Design review of an antibody Fv against the bacterial putative mRNA interferase YoeB

Target sequence: MEIVFLPKANDDLDFWKKSGNSIVQKKIHSLLLAISDSPFEGIGKPEPLKYNLTGKWSRRINSEHRIIYAVSEIEQIIKIYSLRGHYN

Starting Fv, with heavy (HC) and light (LC) chains each numbered sequentially: VH: EVQLVESGGGLVKPGGSLRLSCAASGFTLSKDDMHWVRQTPEKRLEWVATISKFFDLPYFPDSVKGRFTISRDNAKNSLYLQMNSLRAEDTAVYYCARQAYSRVGGSYQYLEVWGQGTTVTVSS VL: DIVMTQTPLSLSVTPGQPASISCKSSQRLKPAMGNYYLNWYLQKPGQSPQLLIYYASSRASGVPDRFSGSGSGTDFTLKISRVEAEDVGVYYCMQSQNLPWTFGGGTKVEIK

All structures and outcomes described here are predictions from a structural model and have not been verified by experiment.

The first trial, HC p.Gln109Arg in CDR-H3, is predicted to boost binding greatly. Glutamine only grazes target Leu33, whereas arginine forms a salt bridge with target Asp37. Pairing a long, positive side chain with this acidic helix residue probably explains the gain. The variant becomes the parent, the design on which further changes are made.

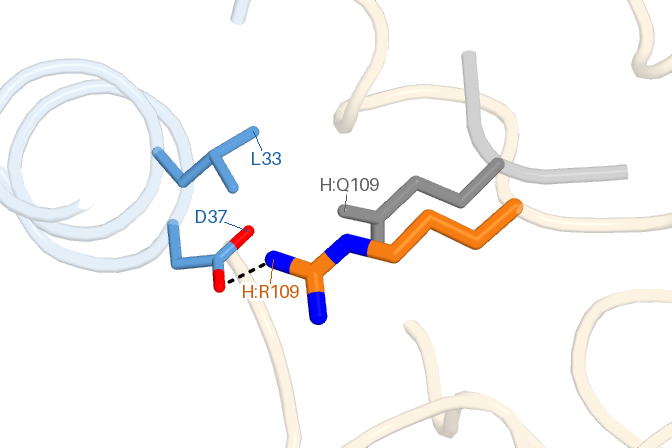
HC p.Gln109Arg beside target Leu33 and Asp37, with the old side chain gray, the new one orange and target residues blue. The close-ups each come from a single predicted structure, whose polar contacts are dashed; some don't hold up in repeat predictions, and the text doesn't count them.

At the same position, HC p.Arg109Lys is computed to be strongly unfavorable. Lysine keeps the charge but loses the salt bridge, scarcely reaching target Asp37. The pairing seems to need arginine's extra length and broad guanidinium group, so arginine stays.

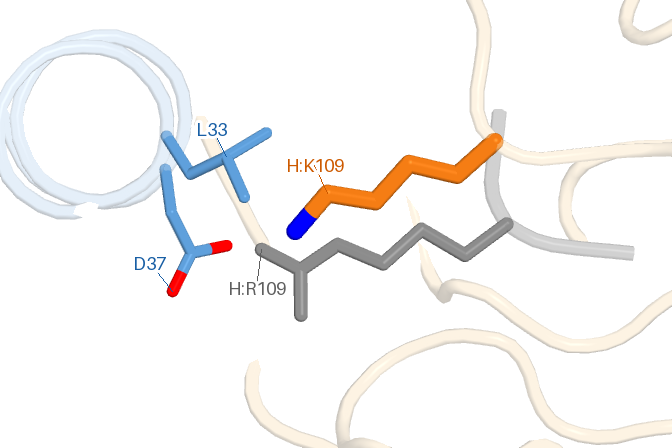
HC p.Arg109Lys with target Leu33 and Asp37.

In CDR-H2, HC p.Leu57Phe is predicted to diminish binding sharply. Leucine lies against target Gln25, Lys26 and His29, while the variant has no reliable pose. A rigid ring may fit this helix surface poorly, and the parent is retained.

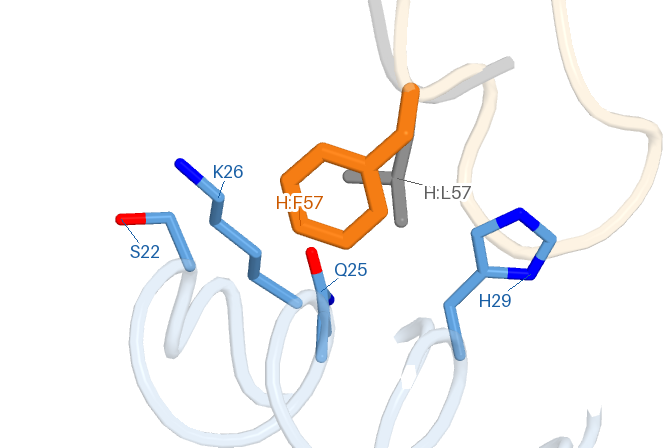
HC p.Leu57Phe with target Ser22, Gln25, Lys26 and His29.

HC p.Arg103Gln, in CDR-H3, is computed to be favorable. Both residues make only glancing contact with target Glu2 and Ile3, so the contacts do not explain the improvement. HC Gln103 joins HC Arg109 in the parent.

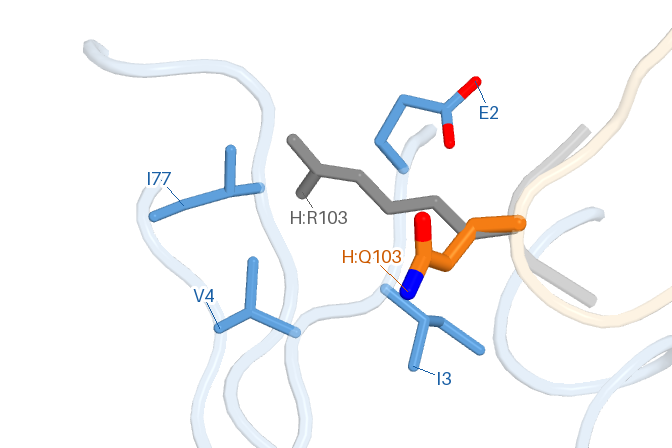
HC p.Arg103Gln with target Glu2, Ile3, Val4 and Ile77.

The CDR-H2 change HC p.Tyr59Ile is computed to be highly unfavorable. Tyrosine rests on target Lys26 and His29 and hydrogen-bonds to the latter. The variant cannot be placed with confidence, plausibly because isoleucine offers neither the flat ring nor the hydroxyl. Tyrosine is kept.

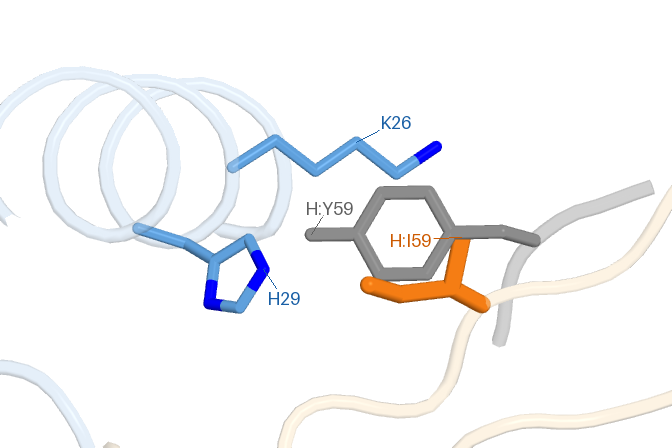
HC p.Tyr59Ile with target Lys26 and His29.

HC p.Ser107Phe, in CDR-H3, is predicted to diminish binding. Serine brushes target Leu33 and Ser36; phenylalanine packs against both, plus Ile3 and Leu32, but the pose shifts. HC Phe54 trades target Ile28 for Phe5, HC Phe55 picks up Ile28, and HC Ser102 gains a hydrogen bond to target Glu2. Meanwhile, target Lys26 loses its hydrogen bond with the HC Pro58 backbone and its packing with HC Tyr59. The rearrangement apparently costs more than the ring adds, and the change is dropped.

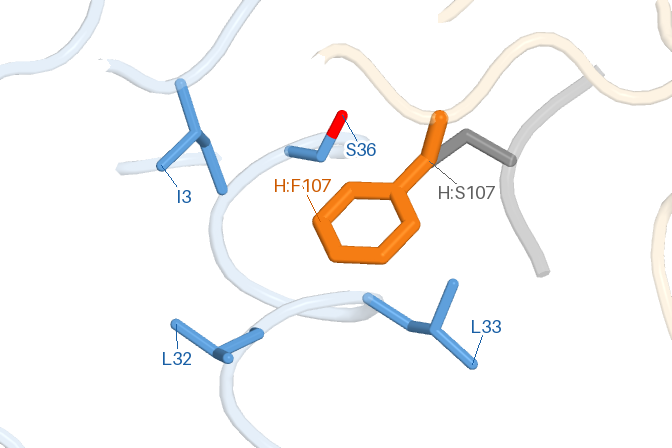
HC p.Ser107Phe with target Ile3, Leu32, Leu33 and Ser36.

Adding a hydroxyl in CDR-H2 through HC p.Phe54Tyr is computed to be very unfavorable. Phenylalanine sits among target Leu13, Ile28, His29 and Leu32. In a shifted pose, tyrosine keeps the latter pair but exchanges Leu13 and Ile28 for Phe5. HC Phe55 gains target Ile28, but HC Pro58 and Tyr59 release target Lys26, and HC Val104 leaves target Ile3. This largely nonpolar patch probably accommodates a hydroxyl poorly, so phenylalanine remains.

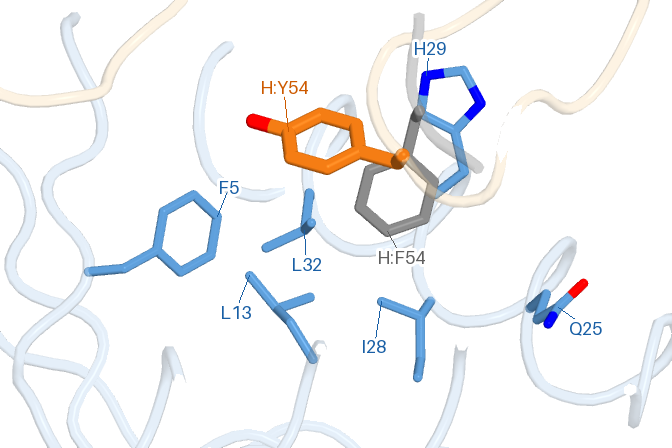
HC p.Phe54Tyr with target Phe5, Leu13, Ile28, His29 and Leu32.

HC p.Leu57Tyr is predicted to diminish binding greatly. Leucine's fit against target Gln25, Lys26 and His29 gives way to an uncertain pose, as it did with phenylalanine. That points to ring size or shape more than to the hydroxyl, and the parent stands.

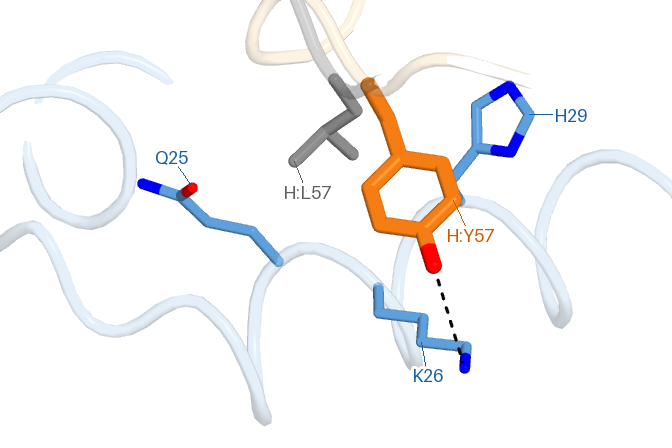
HC p.Leu57Tyr with target Gln25, Lys26 and His29.

Nearby in CDR-H2, HC p.Phe55Ser is computed to be strongly unfavorable. Phenylalanine spans the target's helical residues Leu13, Trp16, Lys17 and Gln25. Serine is probably too small and polar to cover that surface. The variant yields no dependable pose and is set aside.

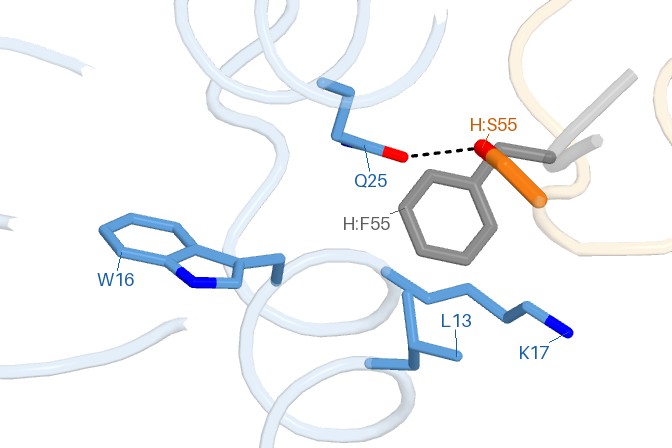
HC p.Phe55Ser with target Leu13, Trp16, Lys17 and Gln25.

HC p.Phe55Asn is also predicted to diminish binding steeply, again leaving the pose unresolved. Asparagine is larger than serine, but its amide seems a poor substitute for a hydrophobic ring beside target Leu13 and Trp16. The parent is unchanged.

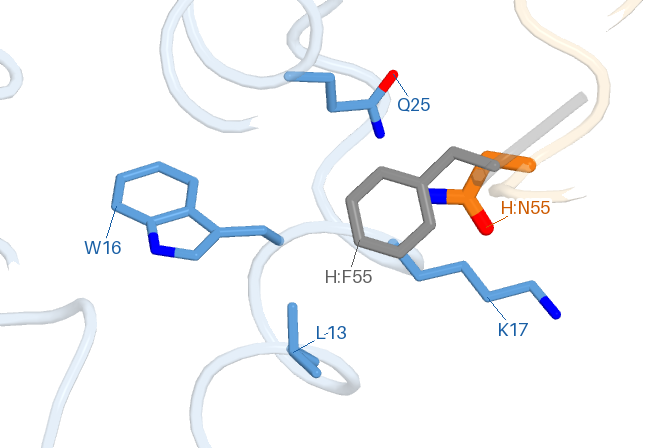
HC p.Phe55Asn, laid onto the parent's pose, with target Leu13, Trp16, Lys17 and Gln25.

In CDR-H3, HC p.Gly106Phe is computed to be highly unfavorable. Glycine hardly meets target Leu33, while phenylalanine contacts Ile3, Leu32, Leu33 and Ser36 in an altered pose. HC Val104 gains target Glu2, and CDR-H2 contacts change as they did with HC p.Ser107Phe, including the same losses at target Lys26. Bulk here appears to unseat the binder elsewhere, so glycine stays.

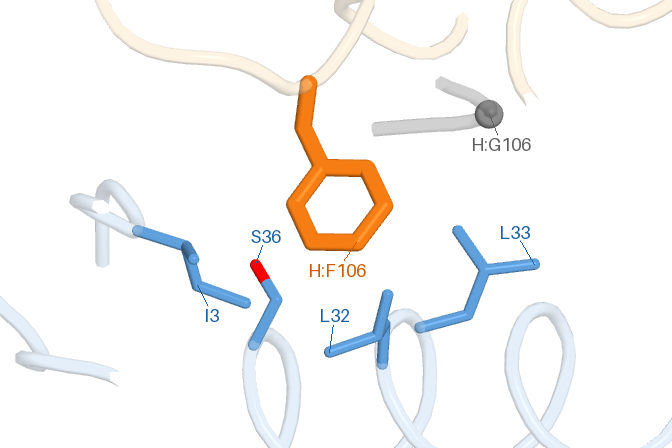
HC p.Gly106Phe, with the parent laid onto the new pose, beside target Ile3, Leu32, Leu33 and Ser36.

HC p.Leu57Phe, now tried in the parent carrying HC Gln103, is again predicted to diminish binding sharply. No trustworthy pose replaces leucine's packing on target Gln25, Lys26 and His29. The preference for leucine holds in both backgrounds, and it is retained.

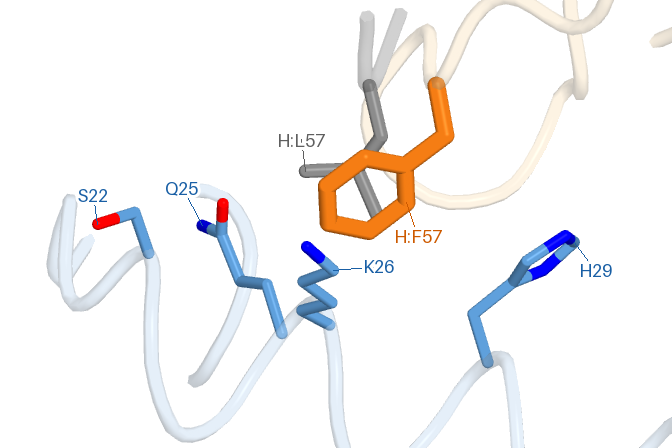
HC p.Leu57Phe beside target Ser22, Gln25, Lys26 and His29.

LC p.Ala32Lys, in CDR-L1, is computed to be unfavorable. Lysine lies against target Asp37 as alanine does, without forming a salt bridge, and neighboring LC Met33 loses contact with target Met1. The longer side chain may disturb local packing with no return from its charge. Alanine is kept.

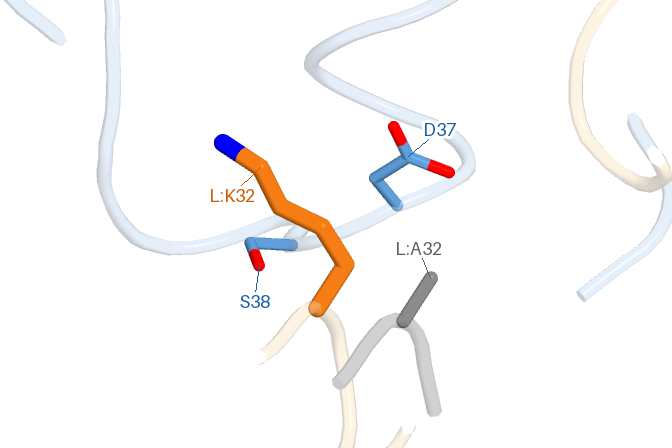
LC p.Ala32Lys with target Asp37 and Ser38.

HC p.Gly106Tyr is predicted to diminish binding greatly. Where glycine skims target Leu33, tyrosine settles on target Glu2 and Ile3, and the pose moves. HC Ser102 gains a hydrogen bond to target Glu2, but packing is lost between HC Val104 and target Phe5 and between LC Met33 and target Asp37. Both rings tried here displace the binder, suggesting a need for glycine's small size or backbone freedom. The change is discarded.

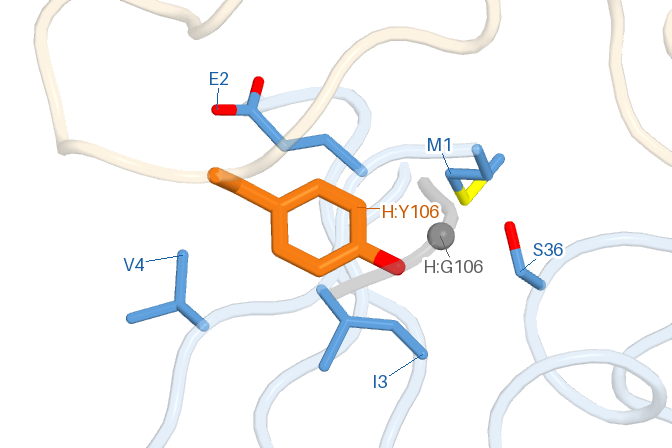
HC p.Gly106Tyr, with the parent laid onto the new pose, beside target Met1, Glu2, Ile3, Val4 and Ser36.

HC p.Phe55His is computed to be very unfavorable. Although histidine is aromatic, the variant has no reliable pose. Together with serine and asparagine, it suggests that the surface formed by target Leu13, Trp16, Lys17 and Gln25 needs a large, hydrophobic partner. Phenylalanine stays.

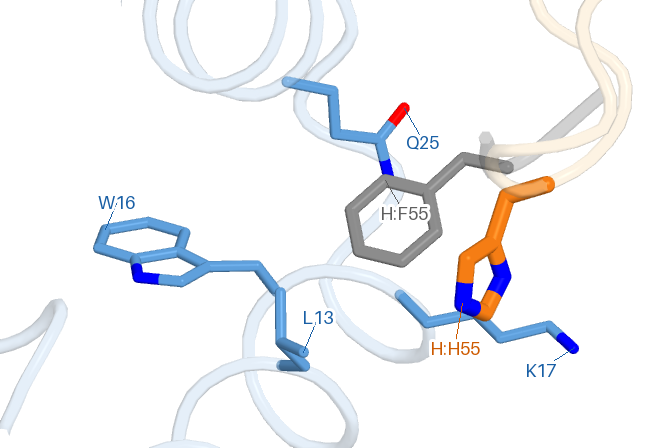
HC p.Phe55His, laid onto the parent's pose, with target Leu13, Trp16, Lys17 and Gln25.

In CDR-L1, LC p.Tyr37His is predicted to boost binding. Histidine preserves tyrosine's hydrogen bond to target Asp37 while giving up the packing against it. Elsewhere, HC Gln103 gains packing on target Ile3, and HC Ser107 forms hydrogen bonds to target Glu2 and the Met1 backbone. The smaller ring may let CDR-H3 settle against the target's N-terminus. This variant becomes the parent.

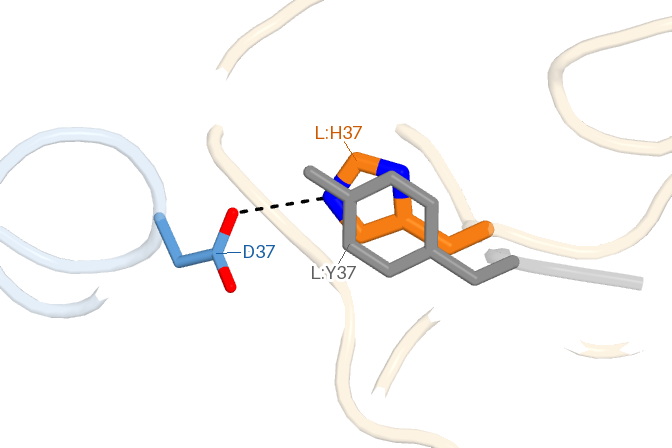
LC p.Tyr37His with target Asp37.

The reversal HC p.Gln103Arg is computed to be roughly neutral. Glutamine contacts target Ile3 and Phe5 and makes a backbone hydrogen bond to Glu2. Arginine only packs against Glu2, and HC Ser107 loses its hydrogen bonds to target Met1 and Glu2. The outcome does not reflect these losses, which cautions against crediting those bonds for the preceding gain. The parent keeps glutamine.

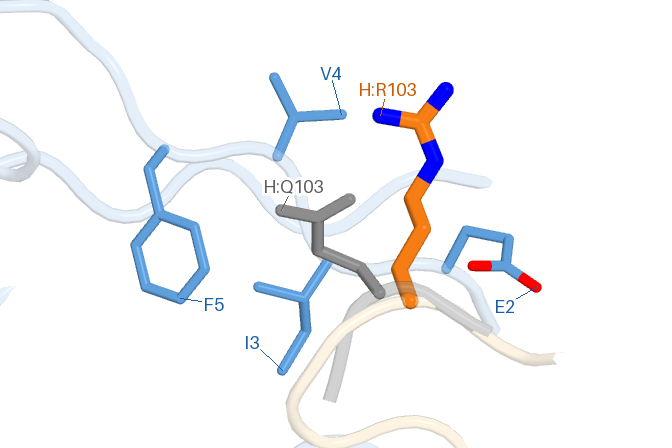
HC p.Gln103Arg with target Glu2, Ile3, Val4 and Phe5.

The best design of the series combines HC p.Gln109Arg, HC p.Arg103Gln and LC p.Tyr37His. Its interface is modelled with confidence, and it is predicted to bind far better than the starting Fv.

Final sequence: VH: EVQLVESGGGLVKPGGSLRLSCAASGFTLSKDDMHWVRQTPEKRLEWVATISKFFDLPYFPDSVKGRFTISRDNAKNSLYLQMNSLRAEDTAVYYCARQAYSQVGGSYRYLEVWGQGTTVTVSS VL: DIVMTQTPLSLSVTPGQPASISCKSSQRLKPAMGNYHLNWYLQKPGQSPQLLIYYASSRASGVPDRFSGSGSGTDFTLKISRVEAEDVGVYYCMQSQNLPWTFGGGTKVEIK

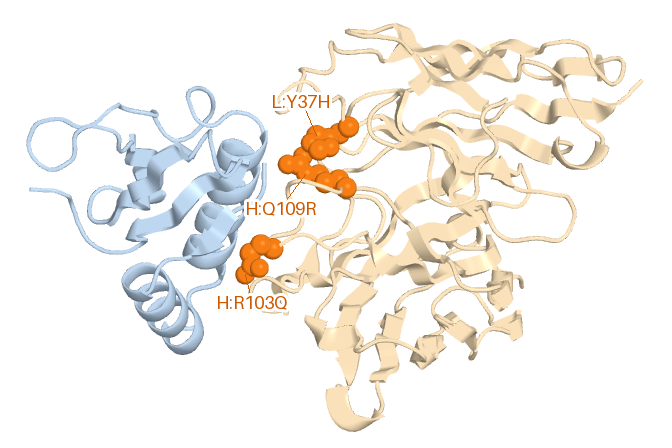
The final complex, with the target pale blue, the binder pale orange and side chains that differ from the start as orange spheres.

Against this target, the predictions favor a closely fitted, largely hydrophobic CDR-H2 on the helices. That means nonpolar rings at HC Phe54 and Phe55 for the surface around target Leu13, Trp16, Ile28 and Leu32, an aliphatic HC Leu57 along target Gln25, Lys26 and His29, and HC Tyr59 to both pack and hydrogen-bond with His29. At target Asp37, they favor a salt bridge from arginine at HC 109, the largest gain seen, alongside a compact hydrogen-bonding histidine at LC 37 and a small alanine at LC 32. HC Val104 and LC Met33 add packing but were not varied. HC 103 is more tolerant, with glutamine's advantage over arginine depending on the background.

The predictions disfavor a hydroxyl on the HC 54 ring, smaller polar residues at HC 55, aromatics at HC 57, isoleucine at HC 59, and lysine at HC 109 or LC 32. They also favor keeping HC Gly106 and Ser107 small, since aromatic side chains there gain local contacts but shift the pose and lower predicted binding.